Side-chain substitutions in a minibinder against an Actinoplanes STAS domain-containing protein

The surface covered by the binder, on a STAS domain-containing protein from Actinoplanes, took in the strand near the target's N terminus, an acidic stretch after it, a second strand, and a helix with its preceding loop. The 63-residue minibinder paired a strand with each of these target strands and laid a helix between them. All structures, and every gain, loss or lack of change described here, came from computation rather than measurement.

Target sequence: MVAEHPYRLRLGRVDVPDDFFRDGVAATVTDDSGTVVLVVSRRAETRNGDGASAAPLAVVTAEGDLDRDTVALLRHALIQALDDGGPVCCDLARVTFFGAAAANLAFHAHARATTAGQQFLLRGATATTRRVLDAVDPSRILQRS

Starting binder sequence: MIDVEVTRRGNRLTVTRGDSSVTVSAKSPSKRERVEREALAYASEFFMSPPRTRPLFITITIN

In silico complex, binder last:
Amino acid sequence: MVAEHPYRLRLGRVDVPDDFFRDGVAATVTDDSGTVVLVVSRRAETRNGDGASAAPLAVVTAEGDLDRDTVALLRHALIQALDDGGPVCCDLARVTFFGAAAANLAFHAHARATTAGQQFLLRGATATTRRVLDAVDPSRILQRS
Amino acid sequence: MIDVEVTRRGNRLTVTRGDSSVTVSAKSPSKRERVEREALAYASEFFMSPPRTRPLFITITIN
């Protein structure tokens, strides 16, 4: 109930902690009208039962608008998932706007995964998102499913 | 380096810069230090990004 005394702080760049954006983390972006414009969440997905798989798939799900204003939240979650060291999927099925900032993030995540020998894939792109991806990625560098 | 204002209310921490904010909260008061770490980490990334076109309010809830 009672707020502690506010204080001012100078922030520099801060490394992402190992356990950031894991089980039970729910993250939203809300605009000044009170509208939720993006939701980002993460879940683990079991890949198979044959004993060939070492790590579950980390699925980062975005719902809503991915533009220059909102994309940082998704970036944070994707980088955290990649830093955990297993395979990562970005689920785009409920993305309503996929702009240039989102495409740039996808390429950045791909490059980071390639350097680390990890799998990174996109899932569920809708027709409008697919049109953007086809325009920016004609060589199909980004793995899609 | 950026200047921000930090306000804590129990196990909720809000980092404010200009007309935007990042709030991290946890259901358990035992996670007070984690709330602070995560709030400062995300606020650093969010506020050190290129300028936004509108005020935004980020809310992160941890278990």

Each variant was made from the working design, the best one up to that point, and compared with it. Substitutions always refer to the binder. Because they came in pairs, explanations for individual positions are inferences.

The first variant, R9→E with M48→L, was predicted to bind better. On the binder's first strand, E9 kept the arginine's contact with target A3 and also reached target M1. In the loop after the binder's helix, L48 lay against target G12 and R13 as methionine had. These modest changes did not clearly explain the gain, particularly as binder R37 lost its salt bridge to target D19. The variant became the working design.

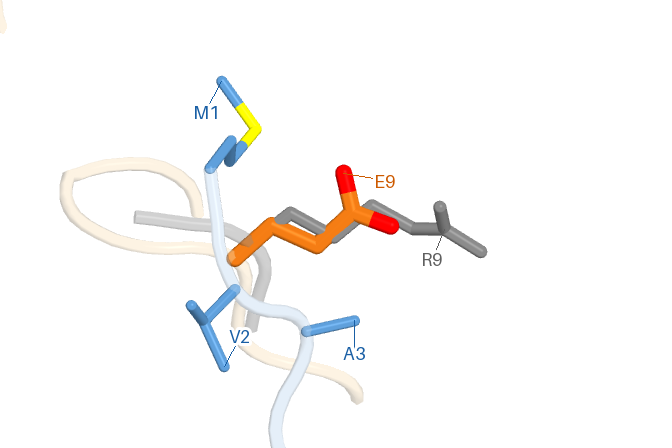
R9→E near target M1, V2 and A3, with the old side chain in gray, the new one in orange and target residues in blue. Dashes in these pictures mark polar contacts in a single prediction; the text goes by what most predictions agree on, which may be fewer bonds.

I2→W with P51→A was expected to give a weaker binder. Tryptophan kept the backbone hydrogen bond to target L11 but lost isoleucine's packing against it, and binder M1 left target R10 and L11. Loop residue A51 lacked the backbone hydrogen bond that proline had made to target R68. Either loosening could have been responsible.

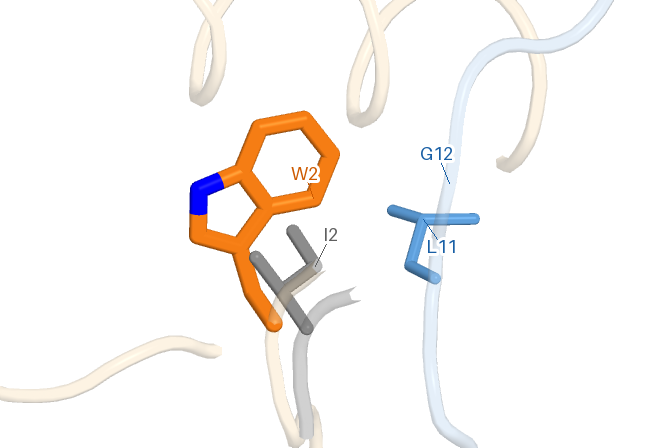
I2→W beside target L11 and G12.

E38→V with F57→H left predicted binding about the same. On the helix, valine kept the contacts with target P17 and F20 while removing a negative charge close to target D19. On the binder's last strand, histidine exchanged phenylalanine's packing along target T30, D31 and D32 for a hydrogen bond to D32. The pair was not retained.

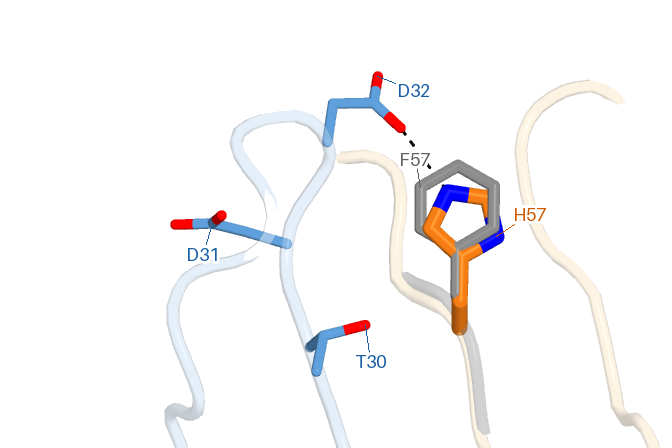
F57→H beside target T30, D31 and D32.

The variant carrying E9→D and F57→W was predicted to bind far worse. The shorter aspartate only grazed target V2 and A3, and binder E45 lost its hydrogen bond to target H76. Tryptophan reproduced the contacts of phenylalanine, so little at the interface accounted for so large a drop.

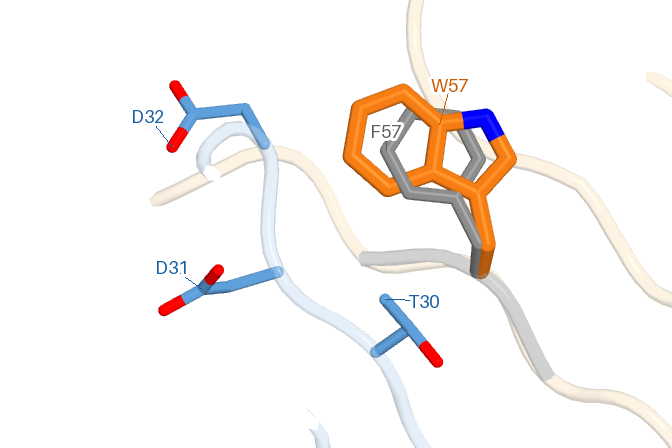
F57→W beside target T30, D31 and D32.

With E45→R and F57→Y, no appreciable change in binding was predicted. E45, on the helix, had formed a salt bridge with target R75 and a hydrogen bond with H76. Arginine still touched H76 but turned to target D18 and the backbone of V16, apparently replacing one charged partner with another. Tyrosine behaved like phenylalanine, and the working design stayed as it was.

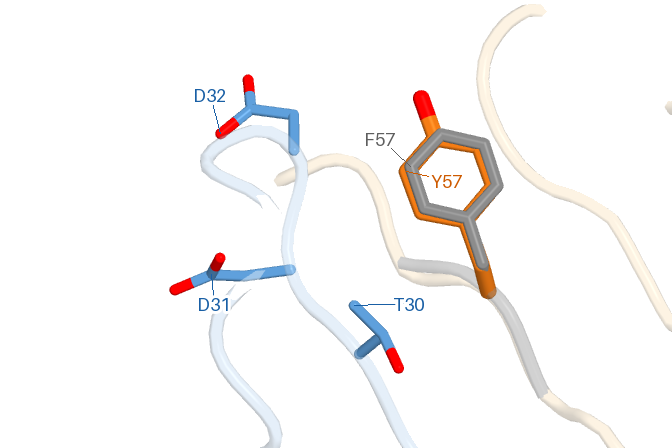
F57→Y beside target T30, D31 and D32.

A much weaker binder was expected from V4→I with S44→V. Isoleucine preserved the strand's contacts with target L9 and L11. On the helix, valine had no hydroxyl to continue serine's hydrogen bond to the backbone of target G12, and it touched V16 instead of V14. Binder L40 also left target L11, suggesting that the added bulk unsettled the helix.

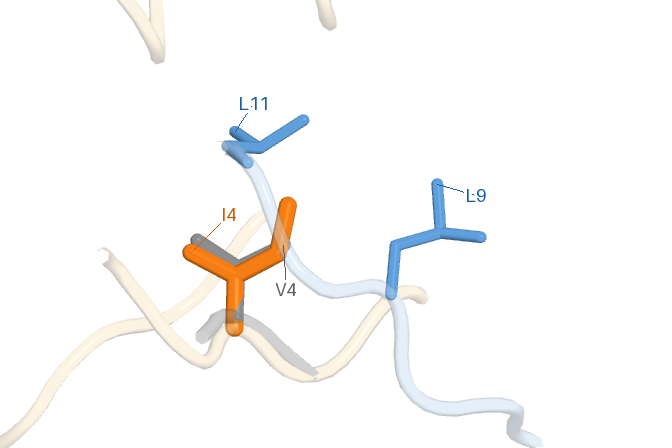
V4→I beside target L9 and L11.

Y42→L with L56→Q was predicted to bind worse. Leucine at helix position 42 kept contact with target H76 but lost tyrosine's packing and hydrogen bond with L73. Glutamine at strand position 56 still met target V29 and D69 but no longer D31, and its polar amide may have suited the nonpolar V29 poorly.

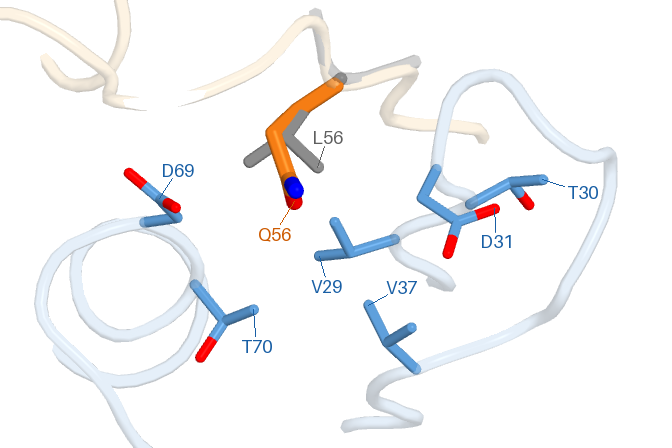
L56→Q among target V29, D31, V37, D69 and T70.

For D3→S with E5→Y, predicted binding was far worse, and the binder could not be placed reliably. On the first strand, D3 had formed a salt bridge with target R10 and E5 had rested against target P6. Serine could not supply that charge pair, but the new contacts remained unknown.

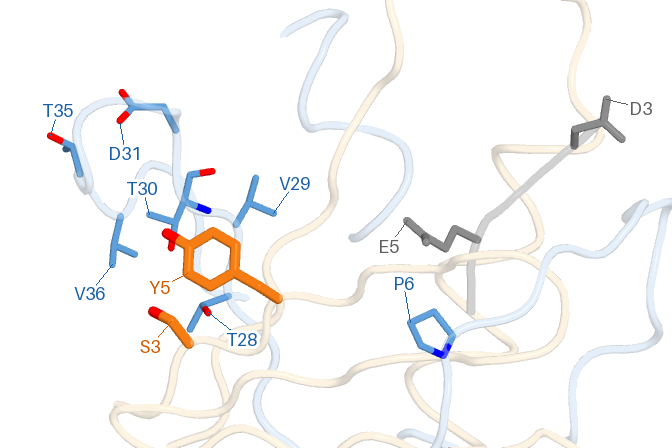
E5→Y and D3→S laid onto the earlier design's pose, with target P6 and T28 to D31.

L40→Q with F46→M was also expected to bind far worse, again without a dependable model of the complex. L40 had joined the binder's helix to target L9 and L11, a hydrophobic patch that would offer glutamine little. F46 had only brushed target D69, although it might have supported the binder's own fold.

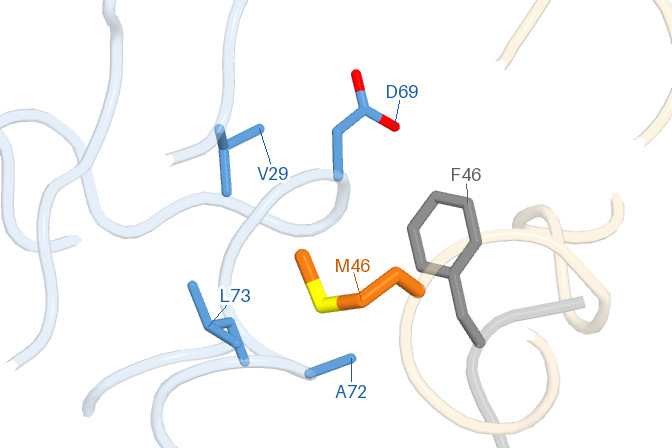
F46→M laid onto the earlier design's pose, near target V29, D69, A72 and L73.

Combining V4→F with E38→R gave a design predicted to bind worse. Arginine turned the like-charge approach to target D19 into a salt bridge, which seemed chemically favorable. Phenylalanine, however, lost valine's side-chain contact with target L9, and binder M1 and I2 stopped packing against target L11. The ring may have been too large for this strand pairing.

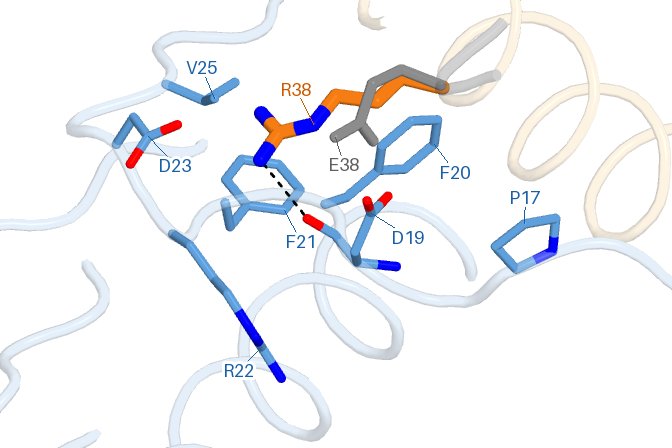
E38→R near target P17, D19, F20 and D23.

E45→A with F46→G was expected to be a much weaker binder and yielded no trustworthy binding position. Alanine could not make glutamate's polar contacts with target R75 and H76. Glycine removed a large side chain with little target contact and may have destabilized the helix.

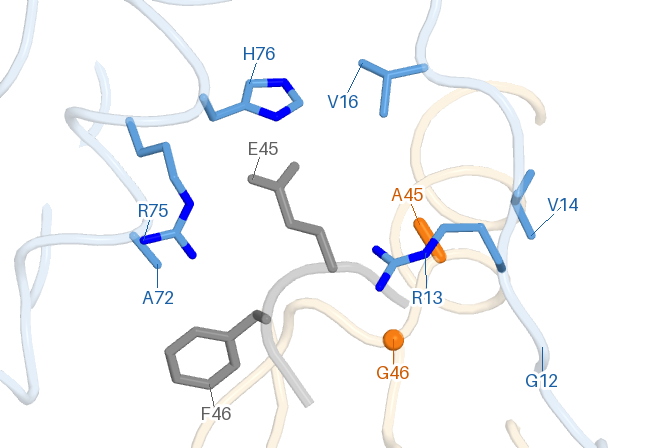
E45→A and F46→G laid onto the earlier design's pose, near target V14, V16, A72, R75 and H76.

The A43→W and P51→W variant was predicted to bind far worse. W43 reached from the helix to target L11, which alanine had scarcely met. W51 leaned on target R68 in place of proline's backbone hydrogen bond, and binder R52 left target D69. The extra bulk may have distorted the helix and loop despite adding contact.

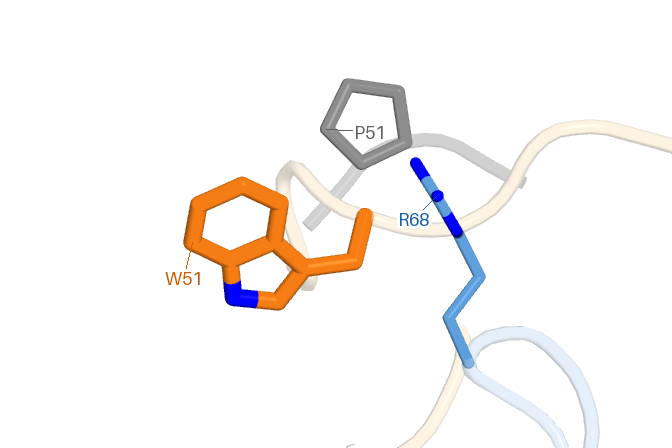
P51→W beside target R68.

T16→S with F57→P likewise gave much worse predicted binding, with the binder's placement unresolved. T16, on the binder's second strand, had no consistent target contact. F57 had been joined to target T30 by backbone hydrogen bonding, and proline, which lacks an amide hydrogen, would plausibly disrupt that pairing.

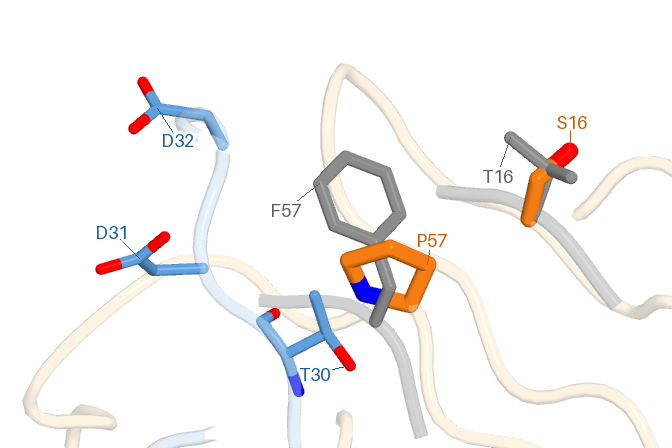
F57→P and T16→S laid onto the earlier design's pose, with target T30, D31 and D32.

S44→N with E45→L was predicted to bind about as well as the working design and was not kept. Asparagine maintained the hydrogen bond to the backbone of target G12 and the contact with V14. Leucine still rested on target H76 but gave up the salt bridge to R75, suggesting that this bridge was dispensable.

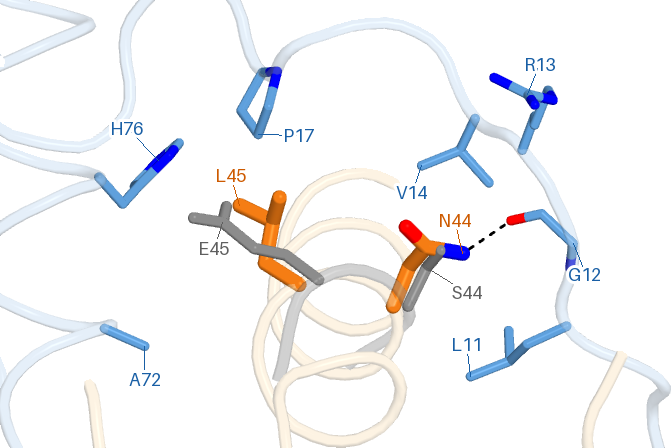
S44→N and E45→L near target G12, V14, A72 and H76.

E5→A together with R34→L was expected to weaken binding greatly. Alanine no longer reached target P6. On the helix, leucine touched target F20 but could not replace arginine's salt bridge and hydrogen bond to target D19. That acidic stretch probably preferred a positive partner.

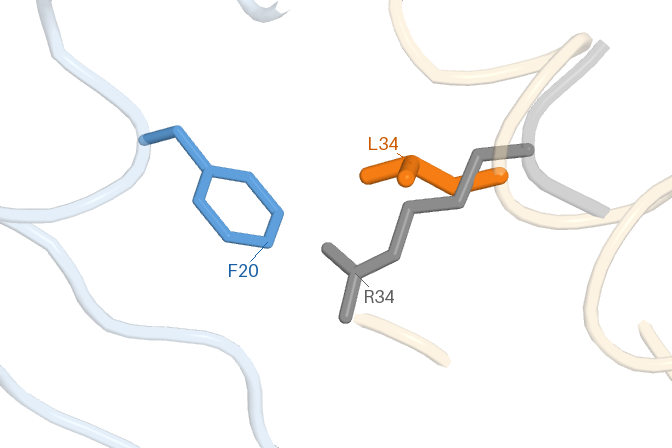
R34→L beside target F20, with the old binder laid onto the new pose.

Y42→I with F57→H was predicted to bind better. Isoleucine gave up tyrosine's contacts with target L73 and sat against F20 and H76, bridging them with a nonpolar side chain as the earlier leucine had not. Histidine again hydrogen-bonded to target D32. Its neutral showing alongside E38→V hinted at a role for I42, without isolating it. Both substitutions entered the working design.

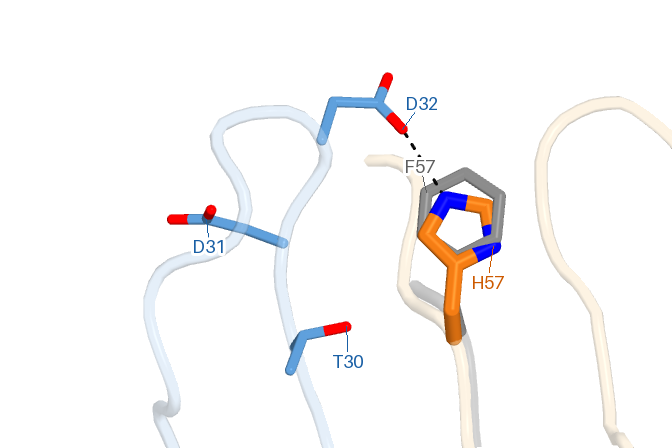
F57→H beside target T30, D31 and D32.

A stronger binder was expected from E38→I with R52→P. Isoleucine kept contact with target F20, added D18 and removed a negative charge from beside the acidic stretch, while binder R34 gained a salt bridge to D18. Proline stayed against target D69 without arginine's hydrogen bond and may have stiffened the loop. Charge removal alone was a doubtful explanation, given the neutral variant containing E38→V. The pair was carried forward.

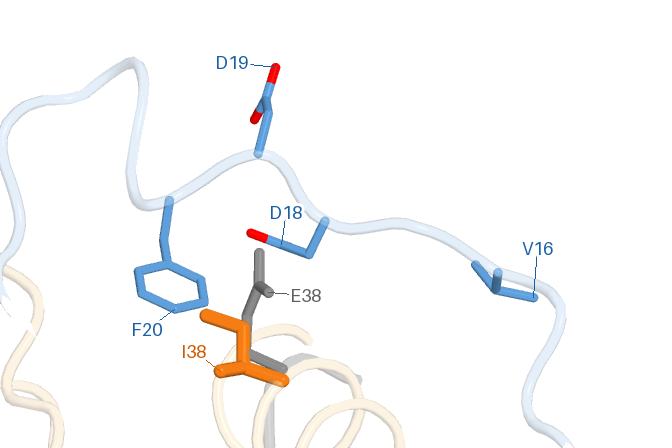
E38→I near target V16, D18, D19 and F20.

With V4→W and H57→Q, the design was predicted to bind worse. Like phenylalanine before it, tryptophan lost side-chain contact with target L9, here lying against R10 and L11. Binder I2 and E5 lost their packing with target L11 and P6, respectively. Glutamine preserved the backbone pairing with target T30 but not the hydrogen bond to D32.

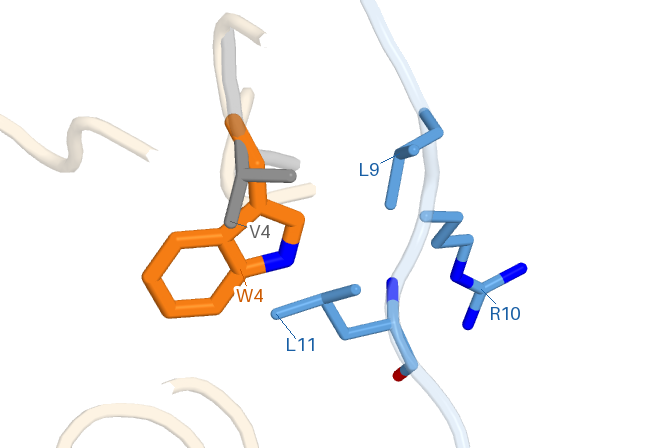
V4→W beside target L9, R10 and L11.

I42→E with L56→M was expected to produce a far weaker binder. Methionine matched leucine's contacts with target V29, D31 and D69. Glutamate gained a hydrogen bond to target H76 but left F20, and binder R34 and I38 both lost hold of target D18. A charge at this partly hydrophobic site was the likelier cause.

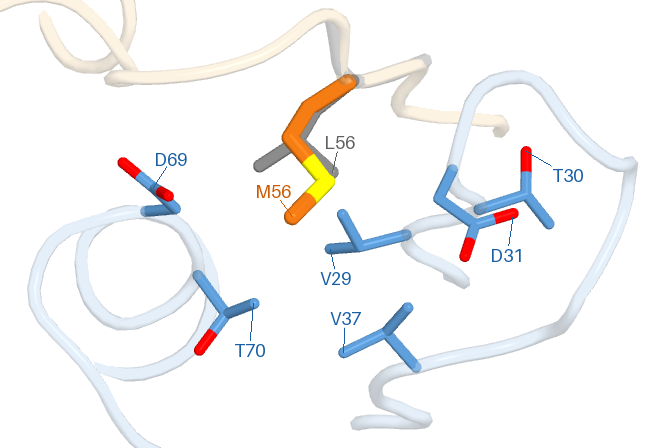
L56→M among target V29, D31, V37, D69 and T70.

The best design overall therefore carried R9→E, E38→I, Y42→I, M48→L, R52→P and F57→H. It was predicted to bind far better than the starting design, with a confidently modelled interface.

Final binder sequence: MIDVEVTREGNRLTVTRGDSSVTVSAKSPSKRERVERIALAIASEFFLSPPPTRPLHITITIN

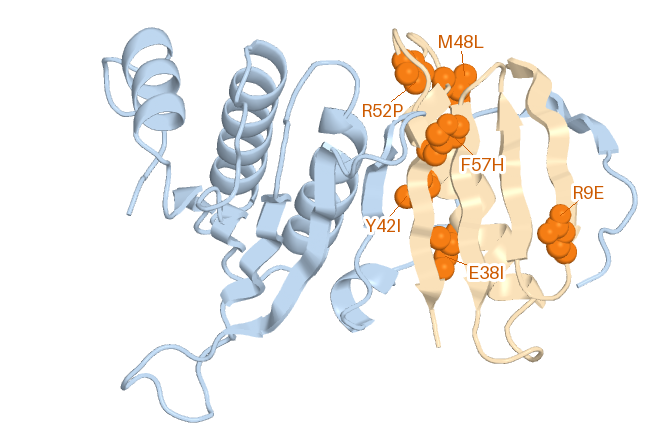
The final complex, with the target in pale blue, the binder in pale orange and side chains differing from the start as orange spheres.

Taken together, the predictions favored backbone pairing along both target strands: binder positions 2, 4, 6 and 8 with target L11, L9, Y7 and E4, and positions 57 and 59 with target T30 and T28. They favored aliphatic side chains at I2, V4 and L40 against the target's L9 and L11 patch, at I38 and I42 against target F20, and at L56 against target V29. Positive binder residues suited the acidic sites, with R32 at target E4, R34 and R37 at D18, and R54 at D67 and D69, while H57 offered a hydrogen bond to target D32. Position 44 tolerated serine or asparagine, and position 45 glutamate, arginine or leucine. The changes to avoid, each seen only alongside a second substitution, were larger side chains at 2, 4 or 43, polar or charged ones at 40 or 56, glutamate at 42, glycine at 46, proline at 57, and the loss of E5, R34 or P51.